# Reading an antibody interface with a GIY-YIG protein

The target, a GIY-YIG domain-containing protein: MAYVYIVECRDKTLYTGWTTDIERRVNQHNKGEGAKYTRARRPVVLKYFEEFDTNREAMKRECEIKKLSRQDKIKLFDYN

The starting antibody Fv: VH: QVQLQESGPGLVKPSQTLSLTCSFSGFSLSQKLIGVGWIRQPSGKGLEWLAYIDWMDEEAYNPSLKSRLTISKDTSKNQVSLKITSVTAADTAVYFCARLKGGQIYYWGQGTLVTVSS VL: DIQMTQSTSSLSASVGDRVTITCRASQRIVDDLAWYQQKPGKAVKLLIYYANYLFSGVPSRFSGSGSGTDYTLTISSLQQEDFATYFCQQEYELIGTFGQGTKLEIK

A model of the two together, with the target as the first chain:
């Protein structure tokens, strides 16, 4: 299983990534072992994810989400 | 459907420990993004955020009350508990539990009144 | 601590009126603001999150606006069921603070 995800940083900016293990990746971000962008903006909070059968599907969706505006990313958030 | 129900003692004497339980359905604390928190409202007053616990076992507490608060979860029972030690009349309030998703409150329980009185 | 101020504690209005309720943060909160509706004996309801996003099932007559420190909730045509107390909350911090509330009453 693979996931695309969005985290909200301390400065309230949004960071999009993909992973095979969301909990591990969020912990890596918060330990400063994740992306350069999030390292300076800790802590991060998971806001959104989508699940896929393959890494390629998750990577394609990550590219699509990275092109969205902040407003359009927020519209993705599942509040149910 | 998401539902939350608070239960508590109704009446507690000063200096005792107040224990509250949130029983919920329609979600699990094992689900990603999910958390449960506690908010209280003294009669005729505003809302005061108390504590929350989430799917990653992260806990957060109102700093002004932190020394008196303990939150815990029992994921298998779909329950979250809050304890408040050394209660006084100032702790008299309606207590709500709430379900969070991504740190945002989406659903509240109906609340339970707790009165601290001799 | 970020303090949230709702400068009006109560408002009187009639059915059909356009009503605005204001909320001010003591510092910038980057649109991390929610609005809630509270009626006696009922569960509190989320109306608006991220300053201007309408929660599912909330009537379209409700809208949110604002940025930085100043935020508003607008009810475009007040209905009988809208008489309630309205709270803002900043969610910029992990333990977000609430405004004191604005009670909307029948004139």
């Amino acid at each position: 299983m693979a996931y695309v995800y969005i985290v909200e940083c301390r400065d309230k900016t949004l960071y999009t990534g993909w992973t095979t293990d969301i909990e591990r990746r969020v912990n890596q971000h918060n330990k400063g072992e994740g992306a350069k962008y999030t390292r300076a903006r800790r802590p991060v909070v998971l806001k959104y994810f989508e699940e896929f059968d393959t890494n390629r599907e998750a990577m394609k969706r990550e590219c699509e989400i990275k092109k969205l505006s902040r407003q359009d990313k927020i519209k993705l958030f599942d509040y149910n | 459907q998401v539902q939350l129900q608070e239960s508590g003692p109704g009446l507690v004497k000063p200096s005792q420990t107040l224990s509250l339980t949130c029983s919920f359905s329609g979600f699990s604390l094992s689900q990603k993004l999910i958390g449960v928190g506690w908010i209280r409202q003294p009669s005729g007053k505003g809302l005061e955020w108390l504590a929350y616990i989430d799917w990653m076992d992260e806990e957060a507490y109102n700093p002004s009350l932190k020394s008196r608060l303990t939150i815990s979860k029992d994921t298998s029972k779909n329950q979250v508990s809050l304890k408040i030690t050394s209660v006084t009349a100032a702790d008299t309030a309606v207590y709500f539990c709430a379900r969070l998703k991504g740190g945002q409150i989406y659903y509240w329980g109906q609340g339970t009144l707790v009165t601290v009185s001799s | 601590d970020i303090q949230m101020t709702q400068s009006t504690s109560s408002l009187s209005a009639s059915v059909g009126d356009r009503v605005t309720i204001t909320c001010r943060a003591s510092q910038r909160i980057v649109d991390d603001l929610a609005w809630y509706q509270q009626k006696p004996g009922k569960a509190v309801k989320l109306l608006i999150y991220y300053a201007n996003y309408l929660f599912s099932g909330v009537p379209s007559r409700f809208s949110g606006s604002g940025s930085g420190t100043d935020y508003t909730l607008t009810i475009s045509s007040l209905q009988q069921e809208d008489f309630a107390t309205y709270f803002c909350q900043q969610e910029y911090e992990l333990i977000g603070t609430f405004g004191q509330g604005t009670k909307l009453e029948i004139k």

The site spans target helices carrying Ile22 to Val26 and Gln71 to Lys75, strand residues including Glu8, Lys12 and Val45 to Phe49, and the tail from Phe77 to Asn80. Antibody residues are marked heavy or light, and numbering is sequential along each chain. All structures and binding outcomes here are computed, not measured.

## Trial 1

What happens when heavy K32I in CDR-H1 is paired with heavy R99L in CDR-H3? Predicted binding is stronger, and the pair enters the baseline, the best design so far.

Heavy Ile32 rests against target Ile22 and Phe49 as the lysine did, plausibly suiting these nonpolar neighbours better. Heavy Leu99 loses the arginine's faint contact with target Tyr79 and Asn80, while heavy Tyr106 gains a hydrogen bond to the target Phe77 backbone. Neither swap can be credited alone.

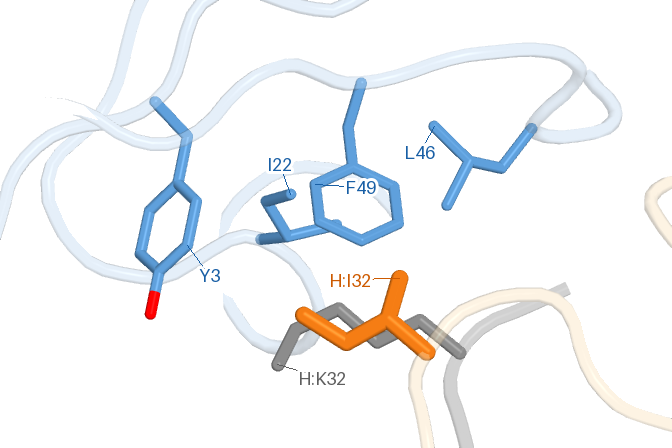
Heavy K32I, with the old side chain gray, the new one orange, and target Ile22, Leu46 and Phe49 blue. Only one of the repeated predictions is pictured each time, with dashes for its possible hydrogen bonds; the text counts only contacts that most of the models share.

## Trial 2

How do heavy M56S in CDR-H2 and light S56N in CDR-L2 fare together? The variant is predicted to bind worse, so both are dropped.

Heavy Met56 lies against target Glu23 and Val26, whereas serine only grazes Glu23. Light Asn56 gives up the serine's hydrogen bonding to target Asp78 and its packing against Asn80. Either loss could be responsible.

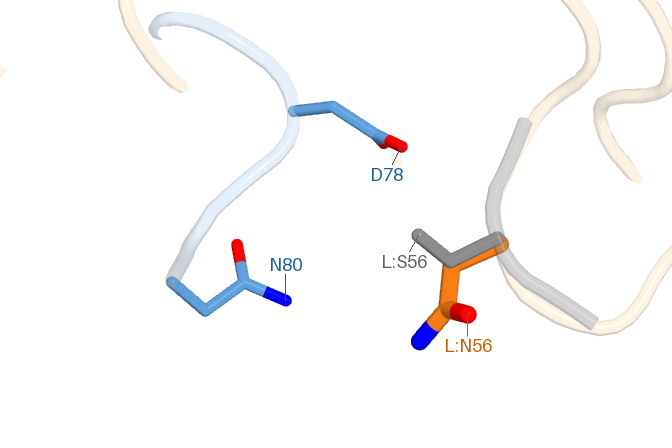
Light S56N beside target Asp78 and Asn80.

## Trial 3

What does removing a hydroxyl with light Y53F do? It yields what is expected to be a stronger binder, and the swap stays.

This CDR-L2 ring still lies on target Ile74 and Lys75, and now on Gln71 too. A purely nonpolar ring may settle more snugly along this helix.

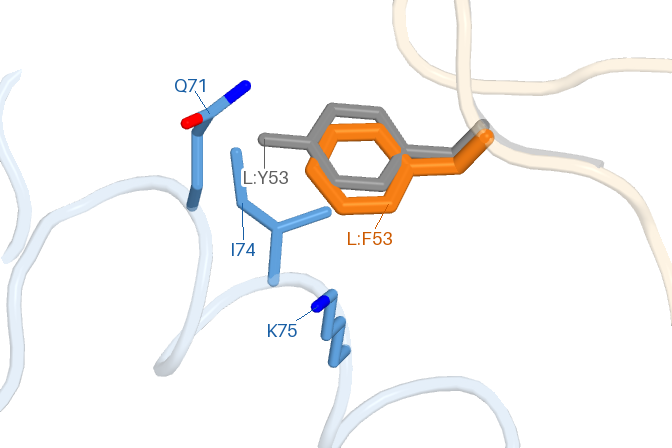
Light Y53F beside target Gln71, Ile74 and Lys75.

## Trial 4

What follows from heavy G102D in CDR-H3? Predicted binding is far weaker, and the baseline stands.

Heavy Gly102 hydrogen-bonds through its backbone to target Lys47. The variant cannot be placed reliably, so its contacts are unknown, but such a close approach may leave no room for a side chain.

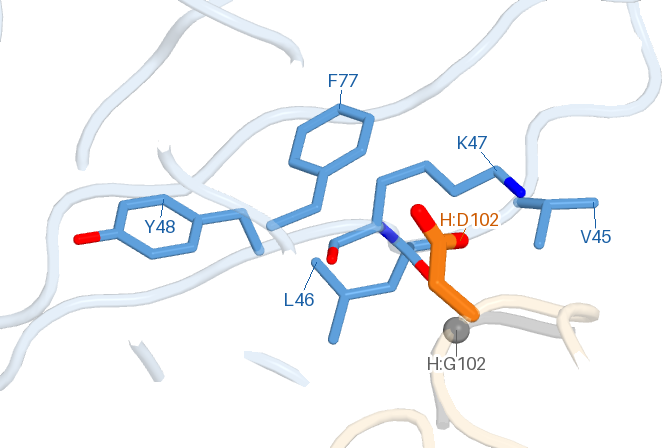
Heavy G102D laid onto the baseline's pose, near target Leu46, Lys47, Tyr48 and Phe77.

## Trial 5

How does the design respond to losing a CDR-L1 charge through light D32S? It is predicted to bind better, and serine is carried forward.

Light Asp32 forms a salt bridge with target Lys12 but also sits near the negative Glu8. Serine merely brushes Lys12. Meanwhile, the light Glu91 backbone gains a hydrogen bond to that lysine, and heavy Lys101 meets target Tyr79. Relief from repulsion, with these added contacts, seems to outweigh the lost bridge.

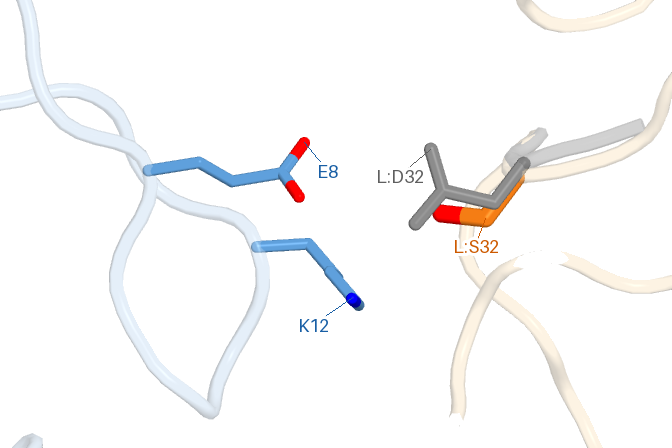
Light D32S beside target Glu8 and Lys12.

## Trial 6

And what of removing a CDR-H2 charge with heavy D57G? Predicted binding is about the same, so the baseline is kept.

Neither residue holds a lasting contact with the target. Light Tyr50 gains packing against target Glu8, to no evident benefit.

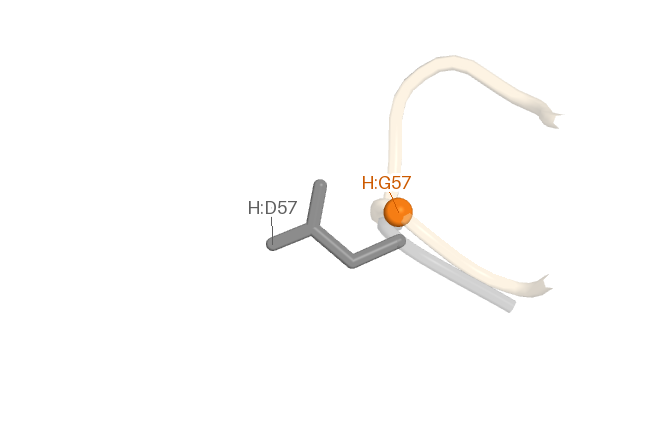
Heavy D57G, with no target residue near enough to draw.

## Trial 7

What if light F53S trades the ring for a small polar group? The result is expected to be a weaker binder, and phenylalanine stays.

The ring's packing along target Gln71, Ile74 and Lys75 shrinks to a glancing touch on Ile74, and heavy Lys101 leaves target Tyr79. Light Tyr49 picks up packing and a hydrogen bond at target Ile74, and light Tyr50 leans on target Glu8, but these apparently cannot replace the lost surface.

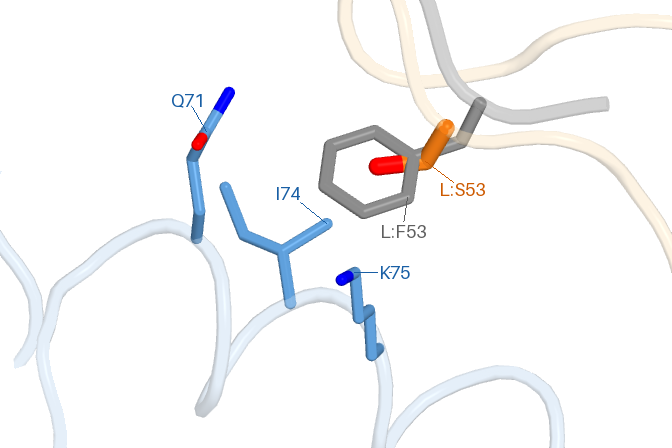
Light F53S beside target Gln71, Ile74 and Lys75.

## Trial 8

How does a longer acid fare in heavy G102E? This variant is predicted to bind far worse and is set aside.

Again, no trustworthy pose emerges. Both acids fail despite the positive target Lys47 nearby, which suggests that glycine's small size or backbone freedom permits its hydrogen bond there.

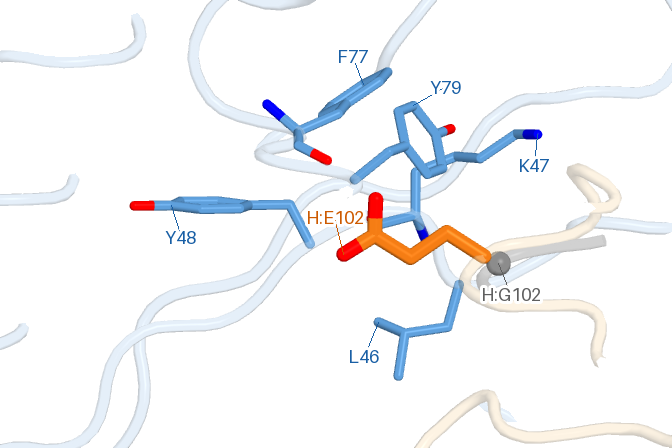
Heavy G102E laid onto the baseline's pose, near target Lys47, Tyr48, Phe77 and Tyr79.

## Trial 9

What comes of deleting a CDR-H3 side chain with heavy Y106G? Predicted binding hardly moves, and the baseline is unchanged.

Heavy Tyr106 rests on target Tyr79, while glycine makes no stable contact. The ring seems to bring little net benefit.

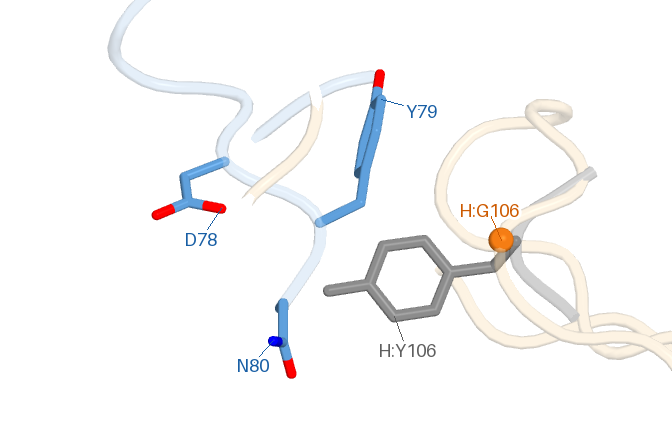
Heavy Y106G beside target Asp78, Tyr79 and Asn80.

## Trial 10

What does a positive charge do in light F53R? It makes predicted binding much weaker, so the swap is discarded.

Arginine still lies along target Ile74 and Lys75, but it loses Gln71 and brings its charge close to that of Lys75. Repulsion probably compounds the loss of the ring.

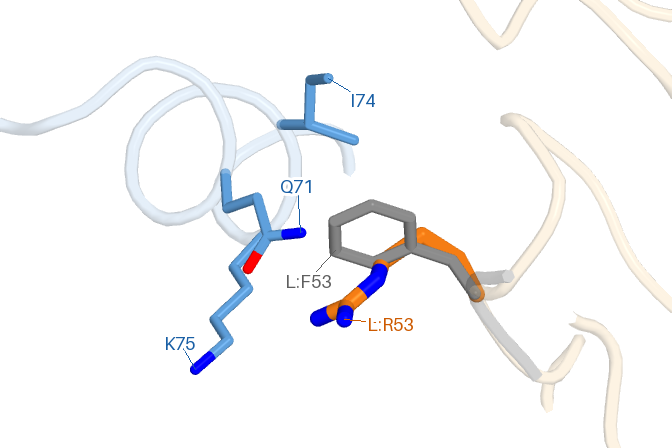
Light F53R beside target Gln71, Ile74 and Lys75.

## Trial 11

How about a larger CDR-L2 residue, with light S56H? The design is predicted to bind about equally well, and serine remains.

Light Ser56 now touches and hydrogen-bonds to target Asn80. Histidine bonds to target Asp78 instead and lies against both, while light Tyr50 adds packing on target Glu8. These extra contacts bring no clear advantage.

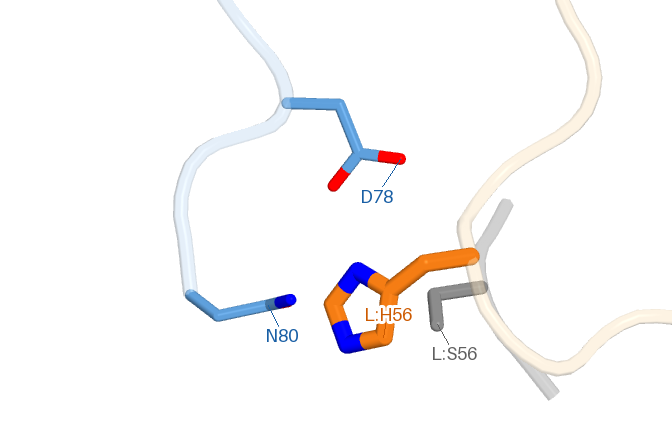
Light S56H beside target Asp78 and Asn80.

## Trial 12

What happens when heavy Y106E puts an acid in place of the ring? The variant is expected to be a far weaker binder and is not kept.

The pose shifts: the glutamate misses target Tyr79 and just grazes target Arg56, and light Phe53 loses target Lys75. Since glycine is tolerated here, the added charge is a likelier cause than the missing ring.

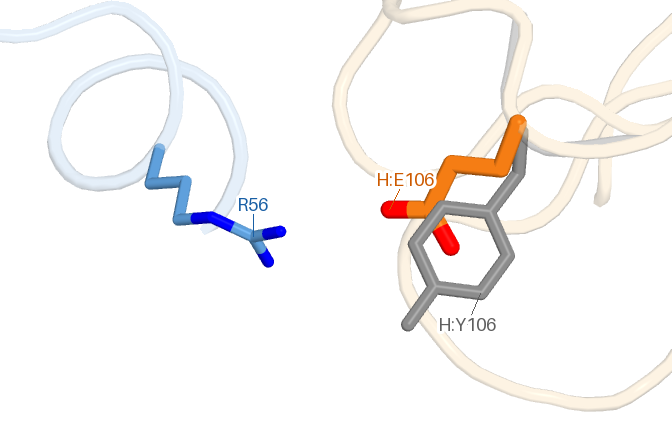
Heavy Y106E near target Arg56, with the old binder laid onto the new pose.

## Trial 13

What is the effect of dropping a hydroxyl through light S56A? Predicted binding stays level, leaving the baseline as it is.

Alanine loses the hydrogen bond and packing with target Asn80 and only skims Asp78, so those contacts appear dispensable. This points toward heavy M56S as the cost in trial 2, without proving it.

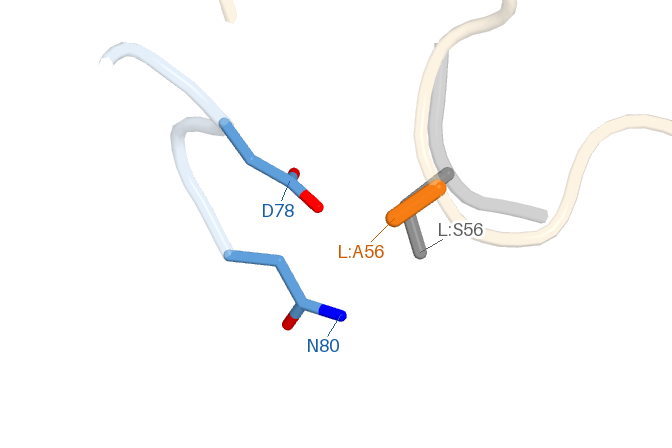
Light S56A beside target Asp78 and Asn80.

## Trial 14

How does a short, branched side chain fare in heavy Y106V? Predicted binding is stronger, and valine joins the baseline.

Valine keeps the packing against target Tyr79, and heavy Lys101 gains a hydrogen bond to that residue's backbone. A compact nonpolar group may let the loop settle better than tyrosine does, while keeping the contact that glycine and glutamate lose.

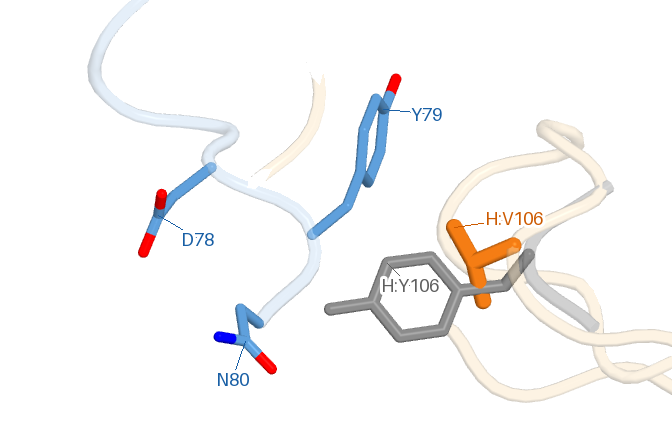
Heavy Y106V beside target Asp78, Tyr79 and Asn80.

## Trial 15

What about adding a charge to CDR-L3 with light L94E? The variant is expected to bind much as before, so leucine is retained.

Light Leu94 scarcely reaches target Val45, and glutamate finds no steady partner. The position appears peripheral.

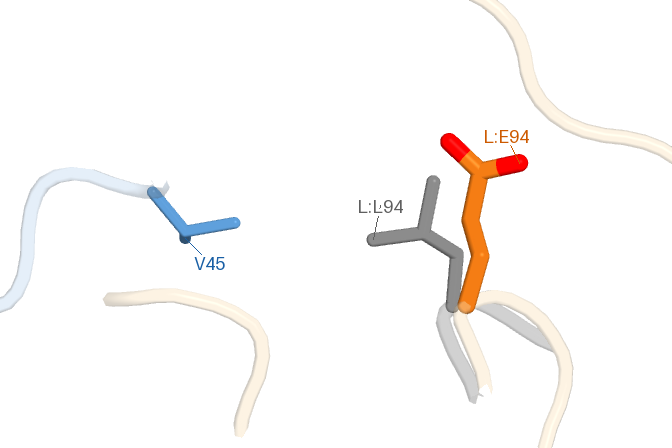
Light L94E beside target Val45.

## Trial 16

What happens when heavy L99R restores the starting residue? The design is predicted to bind better, and arginine is kept.

Leucine has no lasting target contact, but heavy Arg99 now hydrogen-bonds to the backbone of target Tyr79 and Asn80. Heavy Lys101 moves its bond from the backbone of target Tyr79 to that of Asp78 and packs there. Heavy Tyr107 meets target Asn80, which loses its bond to light Ser56. Arginine's reach and hydrogen-bond donors plausibly suit the tail's backbone oxygens. This also hints that heavy K32I drives the gain in trial 1, although the background has changed.

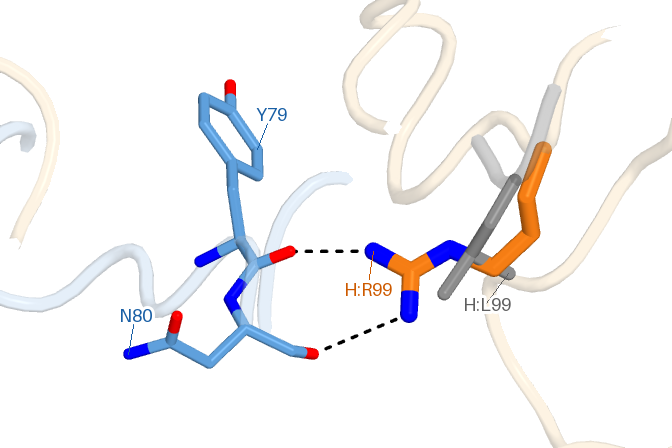
Heavy L99R beside target Tyr79 and Asn80.

## What this target wants

The best design comes from trial 16 and differs from the start by heavy K32I and Y106V and light D32S and Y53F. It is predicted to bind far better than the start, and its interface is modelled with confidence.

Its sequence: VH: QVQLQESGPGLVKPSQTLSLTCSFSGFSLSQILIGVGWIRQPSGKGLEWLAYIDWMDEEAYNPSLKSRLTISKDTSKNQVSLKITSVTAADTAVYFCARLKGGQIVYWGQGTLVTVSS VL: DIQMTQSTSSLSASVGDRVTITCRASQRIVDSLAWYQQKPGKAVKLLIYYANFLFSGVPSRFSGSGSGTDYTLTISSLQQEDFATYFCQQEYELIGTFGQGTKLEIK

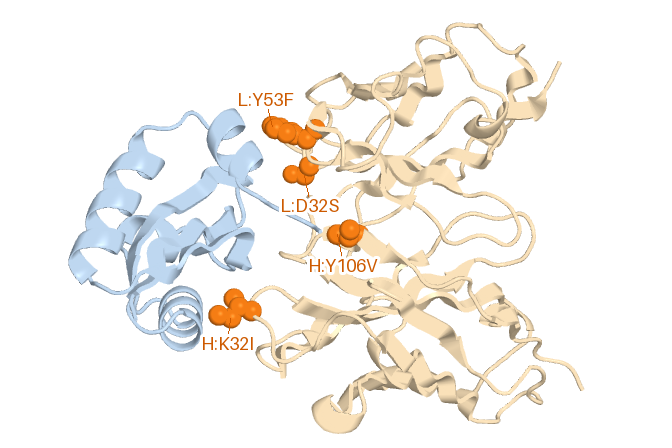
The final complex, with the target pale blue, the antibody pale orange and the side chains that differ from the start as orange spheres.

The predictions favor nonpolar side chains on the target's nonpolar surfaces: light Phe53 along the Ile74 helix, compact heavy Val106 on Tyr79 and probably heavy Ile32 against Ile22 and Phe49. Heavy Leu33, Trp55 and Met56 and light Tyr50 also line the interface, though none is tested alone.

For polar contacts, they favor heavy Arg99 bonding to the target's tail alongside heavy Lys101, heavy Gly102 against target Lys47, and a small, neutral light Ser32 near target Glu8 and Lys12. Heavy 57 and light 56 and 94 tolerate the single swaps tried.

They disfavor acids at heavy 102, heavy 106 and light 32, and either a small polar or a positive residue at light 53, beside target Lys75.